The binder covers a largely helical surface of its target, a periplasmic protein. That surface includes a hydrophobic stretch near the start of the chain and patches on later helices where nonpolar side chains lie among charged ones. The binder is a 64-residue minibinder with three helices.

Target: MHGRLYLIALLLAGPALASEPSRYSYDEAPTDGYMYAVRYKQAKLACESLPDDLEADYAKAMRLTKEANPEFERTFVKGLAADLRWRKPATPEDQHLECDQSQHALRVTVSLARQWFPGAW

Starting binder: PLAEARRRFRAAKSNSERVAIVKEALEREGFDPNDDEFQIFMFKVSRLLFELEEKEADKREARR

Backbone model:
Amino acid sequence: MHGRLYLIALLLAGPALASEPSRYSYDEAPTDGYMYAVRYKQAKLACESLPDDLEADYAKAMRLTKEANPEFERTFVKGLAADLRWRKPATPEDQHLECDQSQHALRVTVSLARQWFPGAW
Amino acid sequence: PLAEARRRFRAAKSNSERVAIVKEALEREGFDPNDDEFQIFMFKVSRLLFELEEKEADKREARR
């Protein structure tokens, strides 16, 4: 299997990933609905609640991406059904940290959508 | 370090597990998960792995 090549490429791609494309292209990302669903589920599991503004921004990001991605709904449903194998952290401190990281992941996703659809924000 | 992460990556049975392995490897190299670049990278890692999983699932279904 090509796991070594993927891991090496992923670890070496950091500087290249700082340069984001200016426009959304679903041809390169047909499964983005899955990613939106999984990140949302993880945040809901790790956090007792999410800030209202973050929920609204994330919902908007999902709507804009869904409008531009014919596969969004199909893969979103798969993401909602996915078994994340999440386990509650042993301490409240670890759960708080996981919640913070999960919220940050949502905020970065919103930031990507702002770059992809600048006219809509 | 990298060799151990590669071994775990190849042995993993799900893409959620593979994503966690990459995240852990980056943290060991000193990258901060609260940095925007970290989470953008992880988003693209996850996108790639799930697209490959879809491709493999299609091949298995076609063999039935």

All structures and binding effects described here come from computation, with no experiment behind them. Every mutation is in the binder, and each variant is compared with the template, the best design up to that point.

What does Phe43Glu do? Phe43, in the binder's third helix, rests against target Met35, Arg39, Leu112 and Trp116. The mutation is computed to be unfavorable, and the variant has no reliable docked position. A charged carboxylate probably suits this mostly nonpolar pocket poorly, even with an arginine nearby.

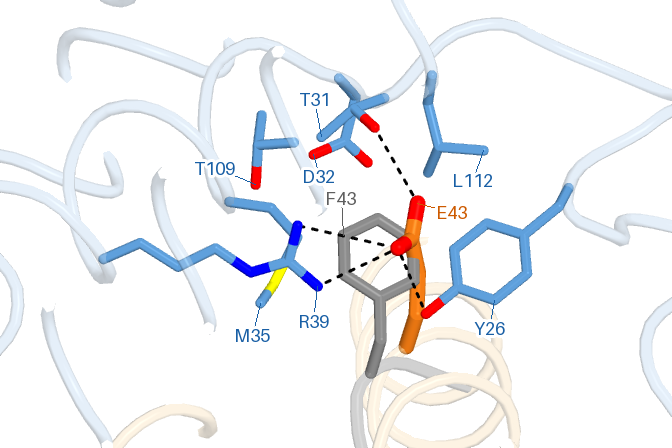
Phe43Glu near target Met35, Arg39 and Leu112, with the old side chain gray, the new one orange and target residues blue. These views use one predicted model apiece and draw its polar contacts as dashes; the discussion ignores those that don't recur across predictions.

How does Ser46Leu fare? Ser46, a turn further along, touches target Met35. The variant is superior by the score and becomes the template. Leucine reaches Val38 as well as Met35, plausibly burying more nonpolar surface. The binder also shifts, bringing its Asn15 and Ser16 against target Leu84 and drawing its Glu51 away from the target.

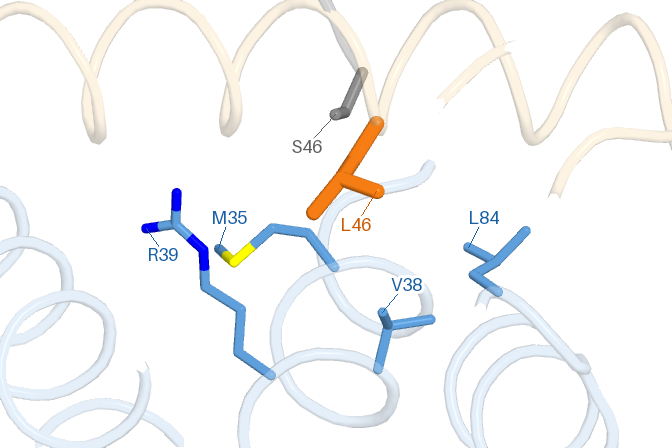
Ser46Leu with target Met35, Val38, Arg39 and Leu84.

What about Phe43Met? The phenylalanine still sits among target Met35, Arg39, Leu112 and Trp116. This mutation is predicted to be helpful and is carried forward. Methionine gives up Trp116 but keeps the rest, so a flexible nonpolar chain may fit the pocket more comfortably than a rigid ring.

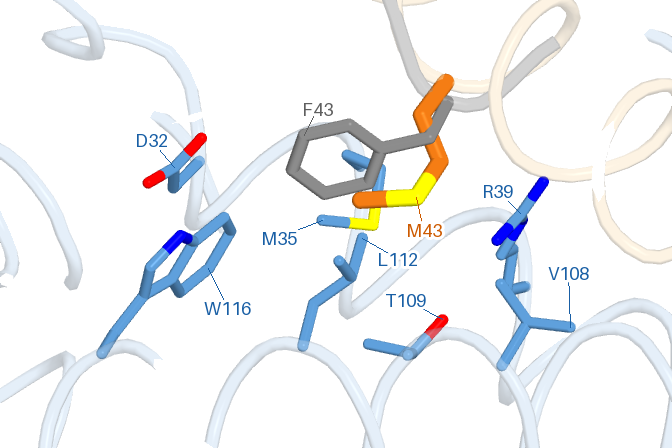
Phe43Met among target Met35, Arg39, Leu112 and Trp116.

What follows from Asp36Gly? Early in the third helix, Asp36 hydrogen-bonds to target His104 and lies against Val108. The change is computed to be strongly unfavorable, leaving the binder's placement uncertain. Glycine has no side chain to make those contacts, and its flexibility may also loosen the helix.

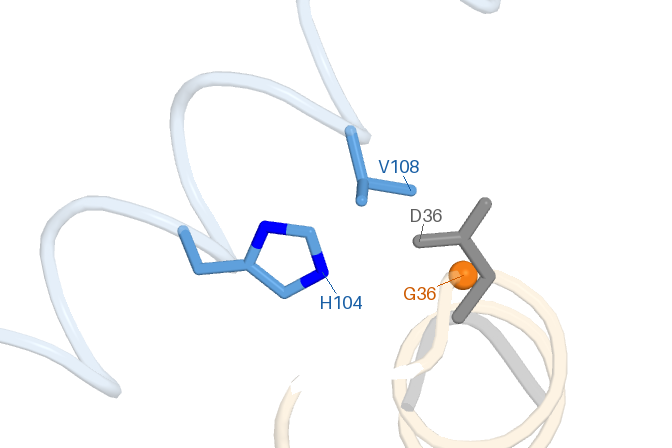
Asp36Gly beside target His104 and Val108.

How does Lys44Asp compare? Lys44, in the same helix, leans on target Leu17 and hydrogen-bonds to its backbone. The variant is far inferior by the score, and no dependable binding arrangement emerges. Aspartate is short, cannot donate that hydrogen bond and may be repelled by target Glu20.

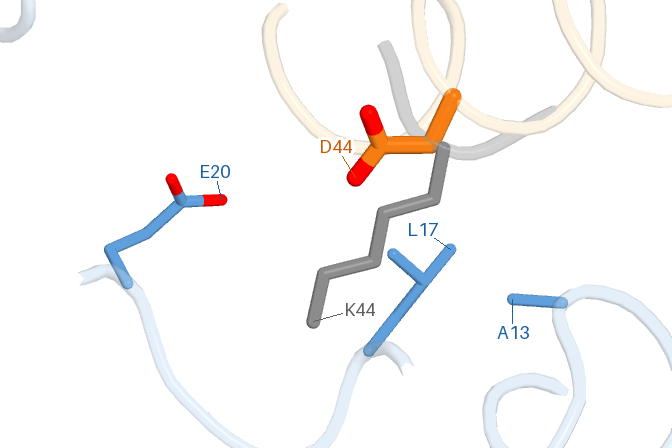
Lys44Asp, laid onto the earlier design's pose, with target Ala13, Leu17 and Glu20.

What happens with Asn34Met/Glu51Leu? Asn34, in the loop before the third helix, makes a backbone hydrogen bond to target His104, while Glu51 has no lasting contact. The pair is computed to be favorable and enters the template. Met34 keeps the bond and lies along target Asp100, Gln101 and His104, whereas Leu51 only grazes Thr31. Binder Glu53 loses its hold on target Tyr34. The methionine's added packing is a plausible cause, but neither mutation is tested alone.

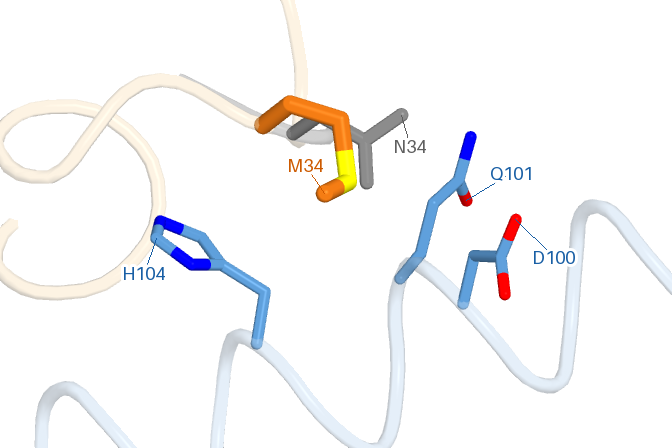
Asn34Met with target Asp100, Gln101 and His104.

Where does Glu37Gln/Met43Phe lead? Glu37, in the third helix, hydrogen-bonds to target His2, and Met43 contacts Tyr24, Met35, Arg39 and Leu112. The combination is predicted to be harmful. Gln37 loses the hydrogen bond, and the ring regains Trp116 while binder Leu46 slips off target Val38. This agrees with the earlier preference for methionine, though the lost bond could also contribute.

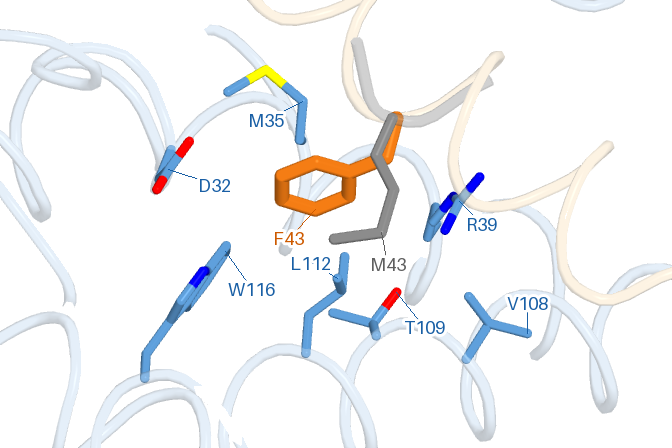
Met43Phe among target Met35, Arg39, Leu112 and Trp116.

What is the effect of Glu29Arg/Phe31Ala? Glu29, in the second helix, forms a salt bridge with target Arg4 and touches Ile8. Phe31, in the following loop, covers target Met1, Arg4 and Leu5. The pair is predicted to be harmless, with no real gain, so the template stands. Arg29 has only a backbone hydrogen bond to Arg4, and Ala31 just brushes Met1. The binder shifts, and new contacts, including its Ile40 with target Leu112, may offset the losses.

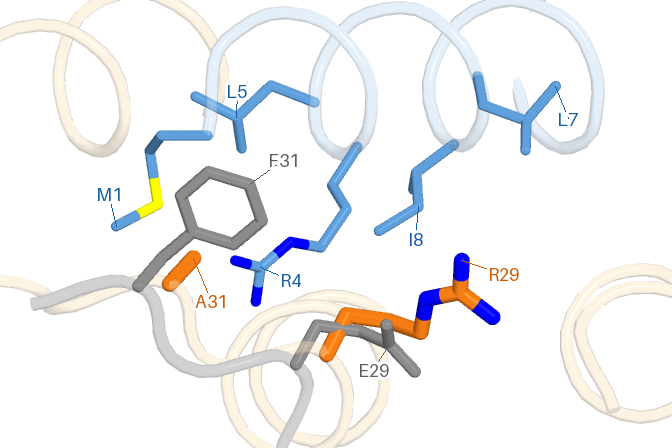
Glu29Arg/Phe31Ala with target Met1, Arg4, Leu5 and Ile8.

What does Glu17Lys bring? Glu17, in the second helix, has no persistent partner on the target. The charge reversal is computed to be neutral and is not kept. Lysine finds no partner either, which probably explains the indifference, although binder Ser16 loses a hydrogen bond to the backbone of target Asp83.

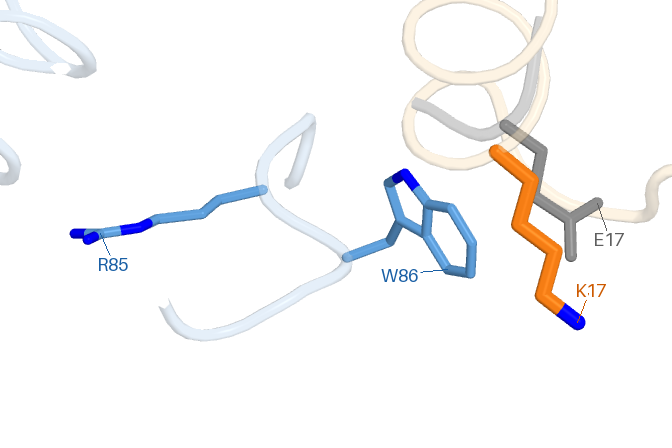
Glu17Lys near target Arg85 and Trp86.

How does Lys44Tyr/Leu46Ser turn out? In this template, Lys44 hydrogen-bonds to target Tyr6 and lies against Arg23 and Tyr24, while Leu46 covers Met35 and Val38. The variant is predicted to be very harmful. Tyr44 rests on target Glu20, and Ser46 scarcely reaches Tyr34 and Met35. Undoing the earlier leucine gain likely costs something, but the tyrosine's share cannot be separated.

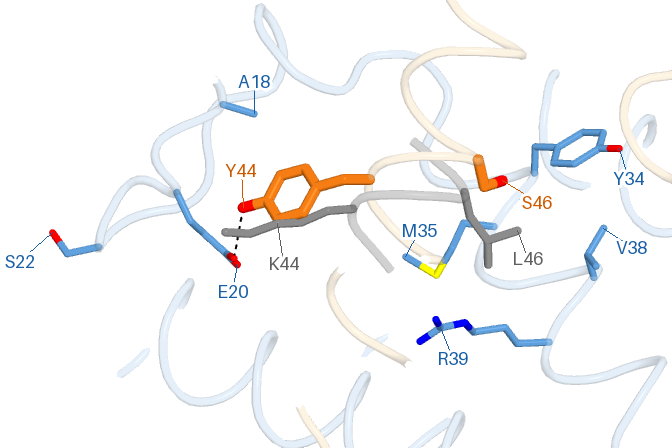
Lys44Tyr/Leu46Ser with target Glu20, Tyr34, Met35 and Val38.

What comes of Leu48Thr? Leu48, in the third helix, contacts target Leu17. The variant is about level by the score, and the template is unchanged. Threonine touches both Ala16 and Leu17, and a salt bridge appears between binder Glu24 and target Arg87. A large nonpolar side chain seems unnecessary here.

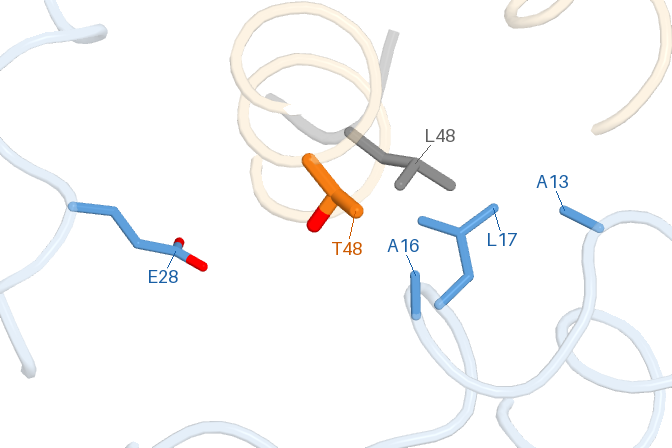
Leu48Thr beside target Ala16 and Leu17.

What about Leu2Val/Met34Tyr? Leu2, in the first helix, touches target Ile8, and Met34 lies along Asp100, Gln101 and His104. Together the mutations are computed to be highly unfavorable. Val2 meets target Leu11 instead, and Tyr34 of the binder keeps the backbone bond to His104 but no longer nestles against it. The ring may fit less well than methionine, though these modest changes do not fully explain so large a drop.

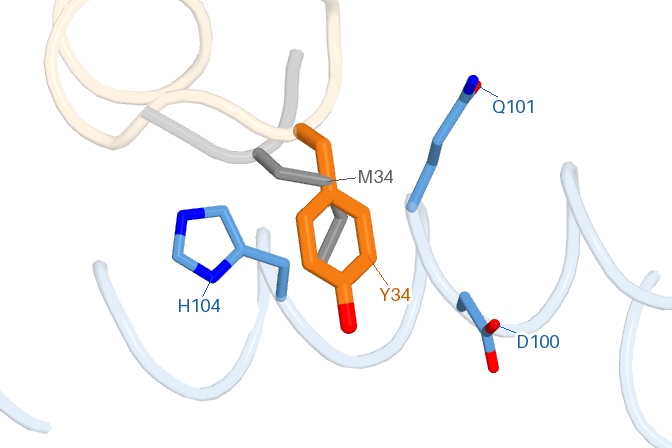
Met34Tyr with target Asp100, Gln101 and His104.

How does Gln39Phe fare? Binder Gln39, in the third helix, hydrogen-bonds to target Arg39 through both backbone and side chain, and sits against Ala105 and Val108. The variant is inferior by a wide margin in the score, with no trustworthy placement on the target. Phenylalanine cannot make the side-chain bond and may be too bulky for the space.

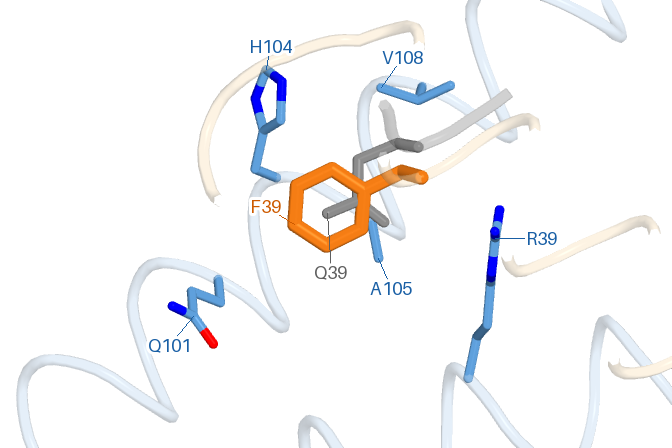
Gln39Phe among target Arg39, His104, Ala105 and Val108.

What does Arg47Lys/Leu48Thr do? In the third helix, Arg47 rests on target Tyr24 and Glu28, and Leu48 on Leu17. The pair is predicted to be helpful, and both join the template. Lys47 lightly touches target Glu28 and Asp32, Thr48 has no consistent contact, and binder Glu17 meets target Trp86. Since Leu48Thr alone changes little, the lysine or the combination is probably responsible, but the contacts do not show why.

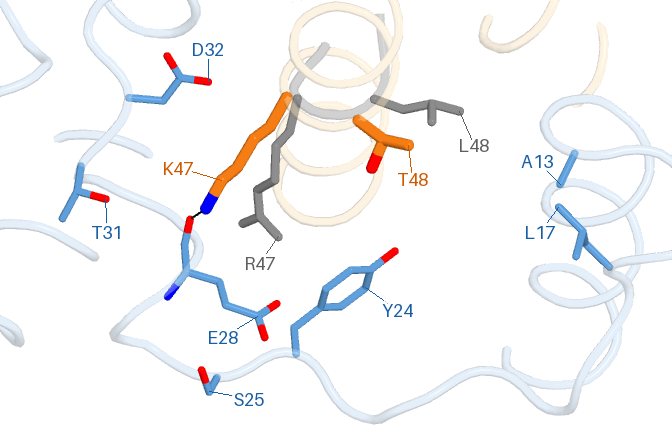
Arg47Lys/Leu48Thr with target Leu17, Tyr24, Glu28 and Asp32.

What happens with Leu26Tyr? Leu26, in the second helix, lies against target Ile8. This mutation is predicted to be severely harmful, and the binder has no well-defined position. The larger ring and its hydroxyl may crowd a snug nonpolar contact or disturb the binder's own core.

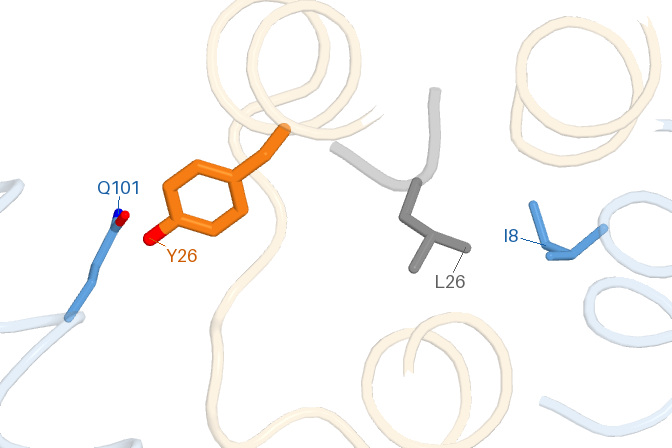
Leu26Tyr, laid onto the earlier design's pose, with target Ile8 and Gln101.

How does Gln39Asn/Lys44Arg compare? Binder Gln39 still holds target Arg39, Ala105 and Val108, while Lys44 now only skims Ser22. The variant is far inferior by the score. Asn39 retains the packing and the backbone bond but loses the side-chain bond to Arg39, and binder Asp36 leaves target Val108. Arg44 gains contacts with target Leu17, Ala18 and Glu20. As with phenylalanine at binder position 39, the missing hydrogen bond is a likely culprit, though the arginine may share the blame.

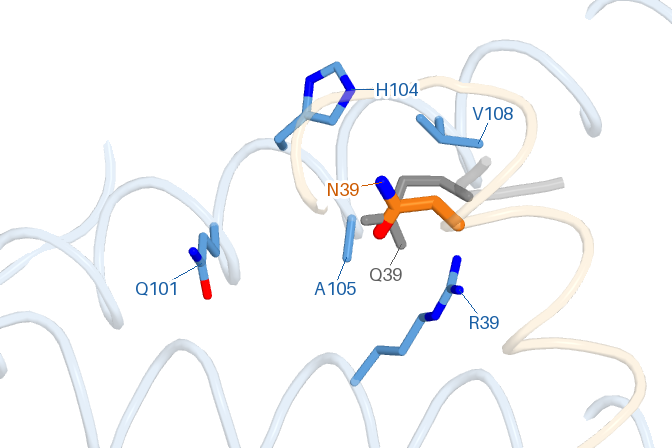
Gln39Asn with target Arg39, Ala105 and Val108.

What follows from Asn15Ile? Asn15, in the second helix, has no stable target contact in this template. The mutation is computed to be favorable and is kept. Isoleucine settles against target Tyr34, plausibly adding hydrophobic contact with the ring. Binder Glu17 also trades target Trp86 for a salt bridge with Arg85, which may help.

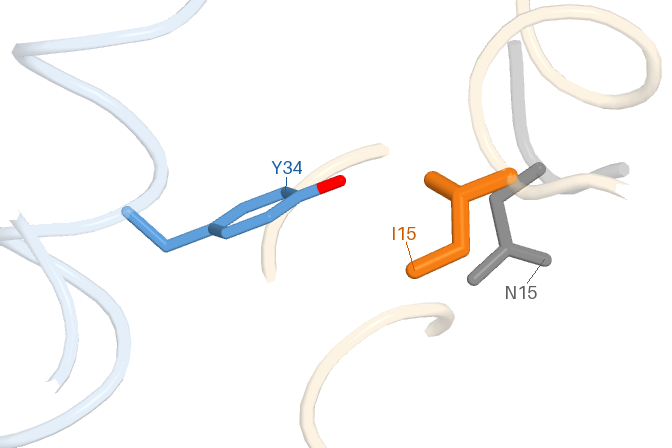
Asn15Ile beside target Tyr34.

The best design overall carries Asn15Ile/Asn34Met/Phe43Met/Ser46Leu/Arg47Lys/Leu48Thr/Glu51Leu. It is far superior to the starting binder by the score, and its interface is predicted with confidence.

Final binder: PLAEARRRFRAAKSISERVAIVKEALEREGFDPMDDEFQIFMMKVLKTLFLLEEKEADKREARR

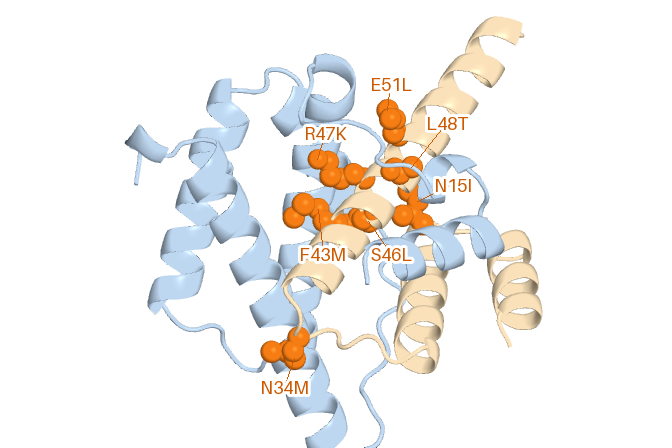
The whole final complex, with the target pale blue, the binder pale orange and the side chains that differ from the start as orange spheres.

For this target, the predictions favor a binder whose third helix carries most of the interface, with nonpolar side chains along target Met35. Flexible methionine suits binder position 43, between target Met35 and Leu112, and leucine suits position 46, over Met35 and Val38. On the flanks, they favor binder Ile15 against target Tyr34, Leu26 against Ile8 and, less certainly, Met34 along Gln101 and His104.

The favored polar anchors are binder Asp36, bonded to target His104, and binder Gln39, long enough to bond to target Arg39. Lysine is the best-supported choice at binder positions 44 and 47, which in the final model lie against target Glu20 and form a salt bridge with Asp32, respectively. Binder positions 17, 29, 31 and 48 appear more tolerant. The predictions argue against acidic side chains at binder positions 43 and 44, glycine at 36, a return to serine at 46, and aromatic rings at 26, 39 and perhaps 34.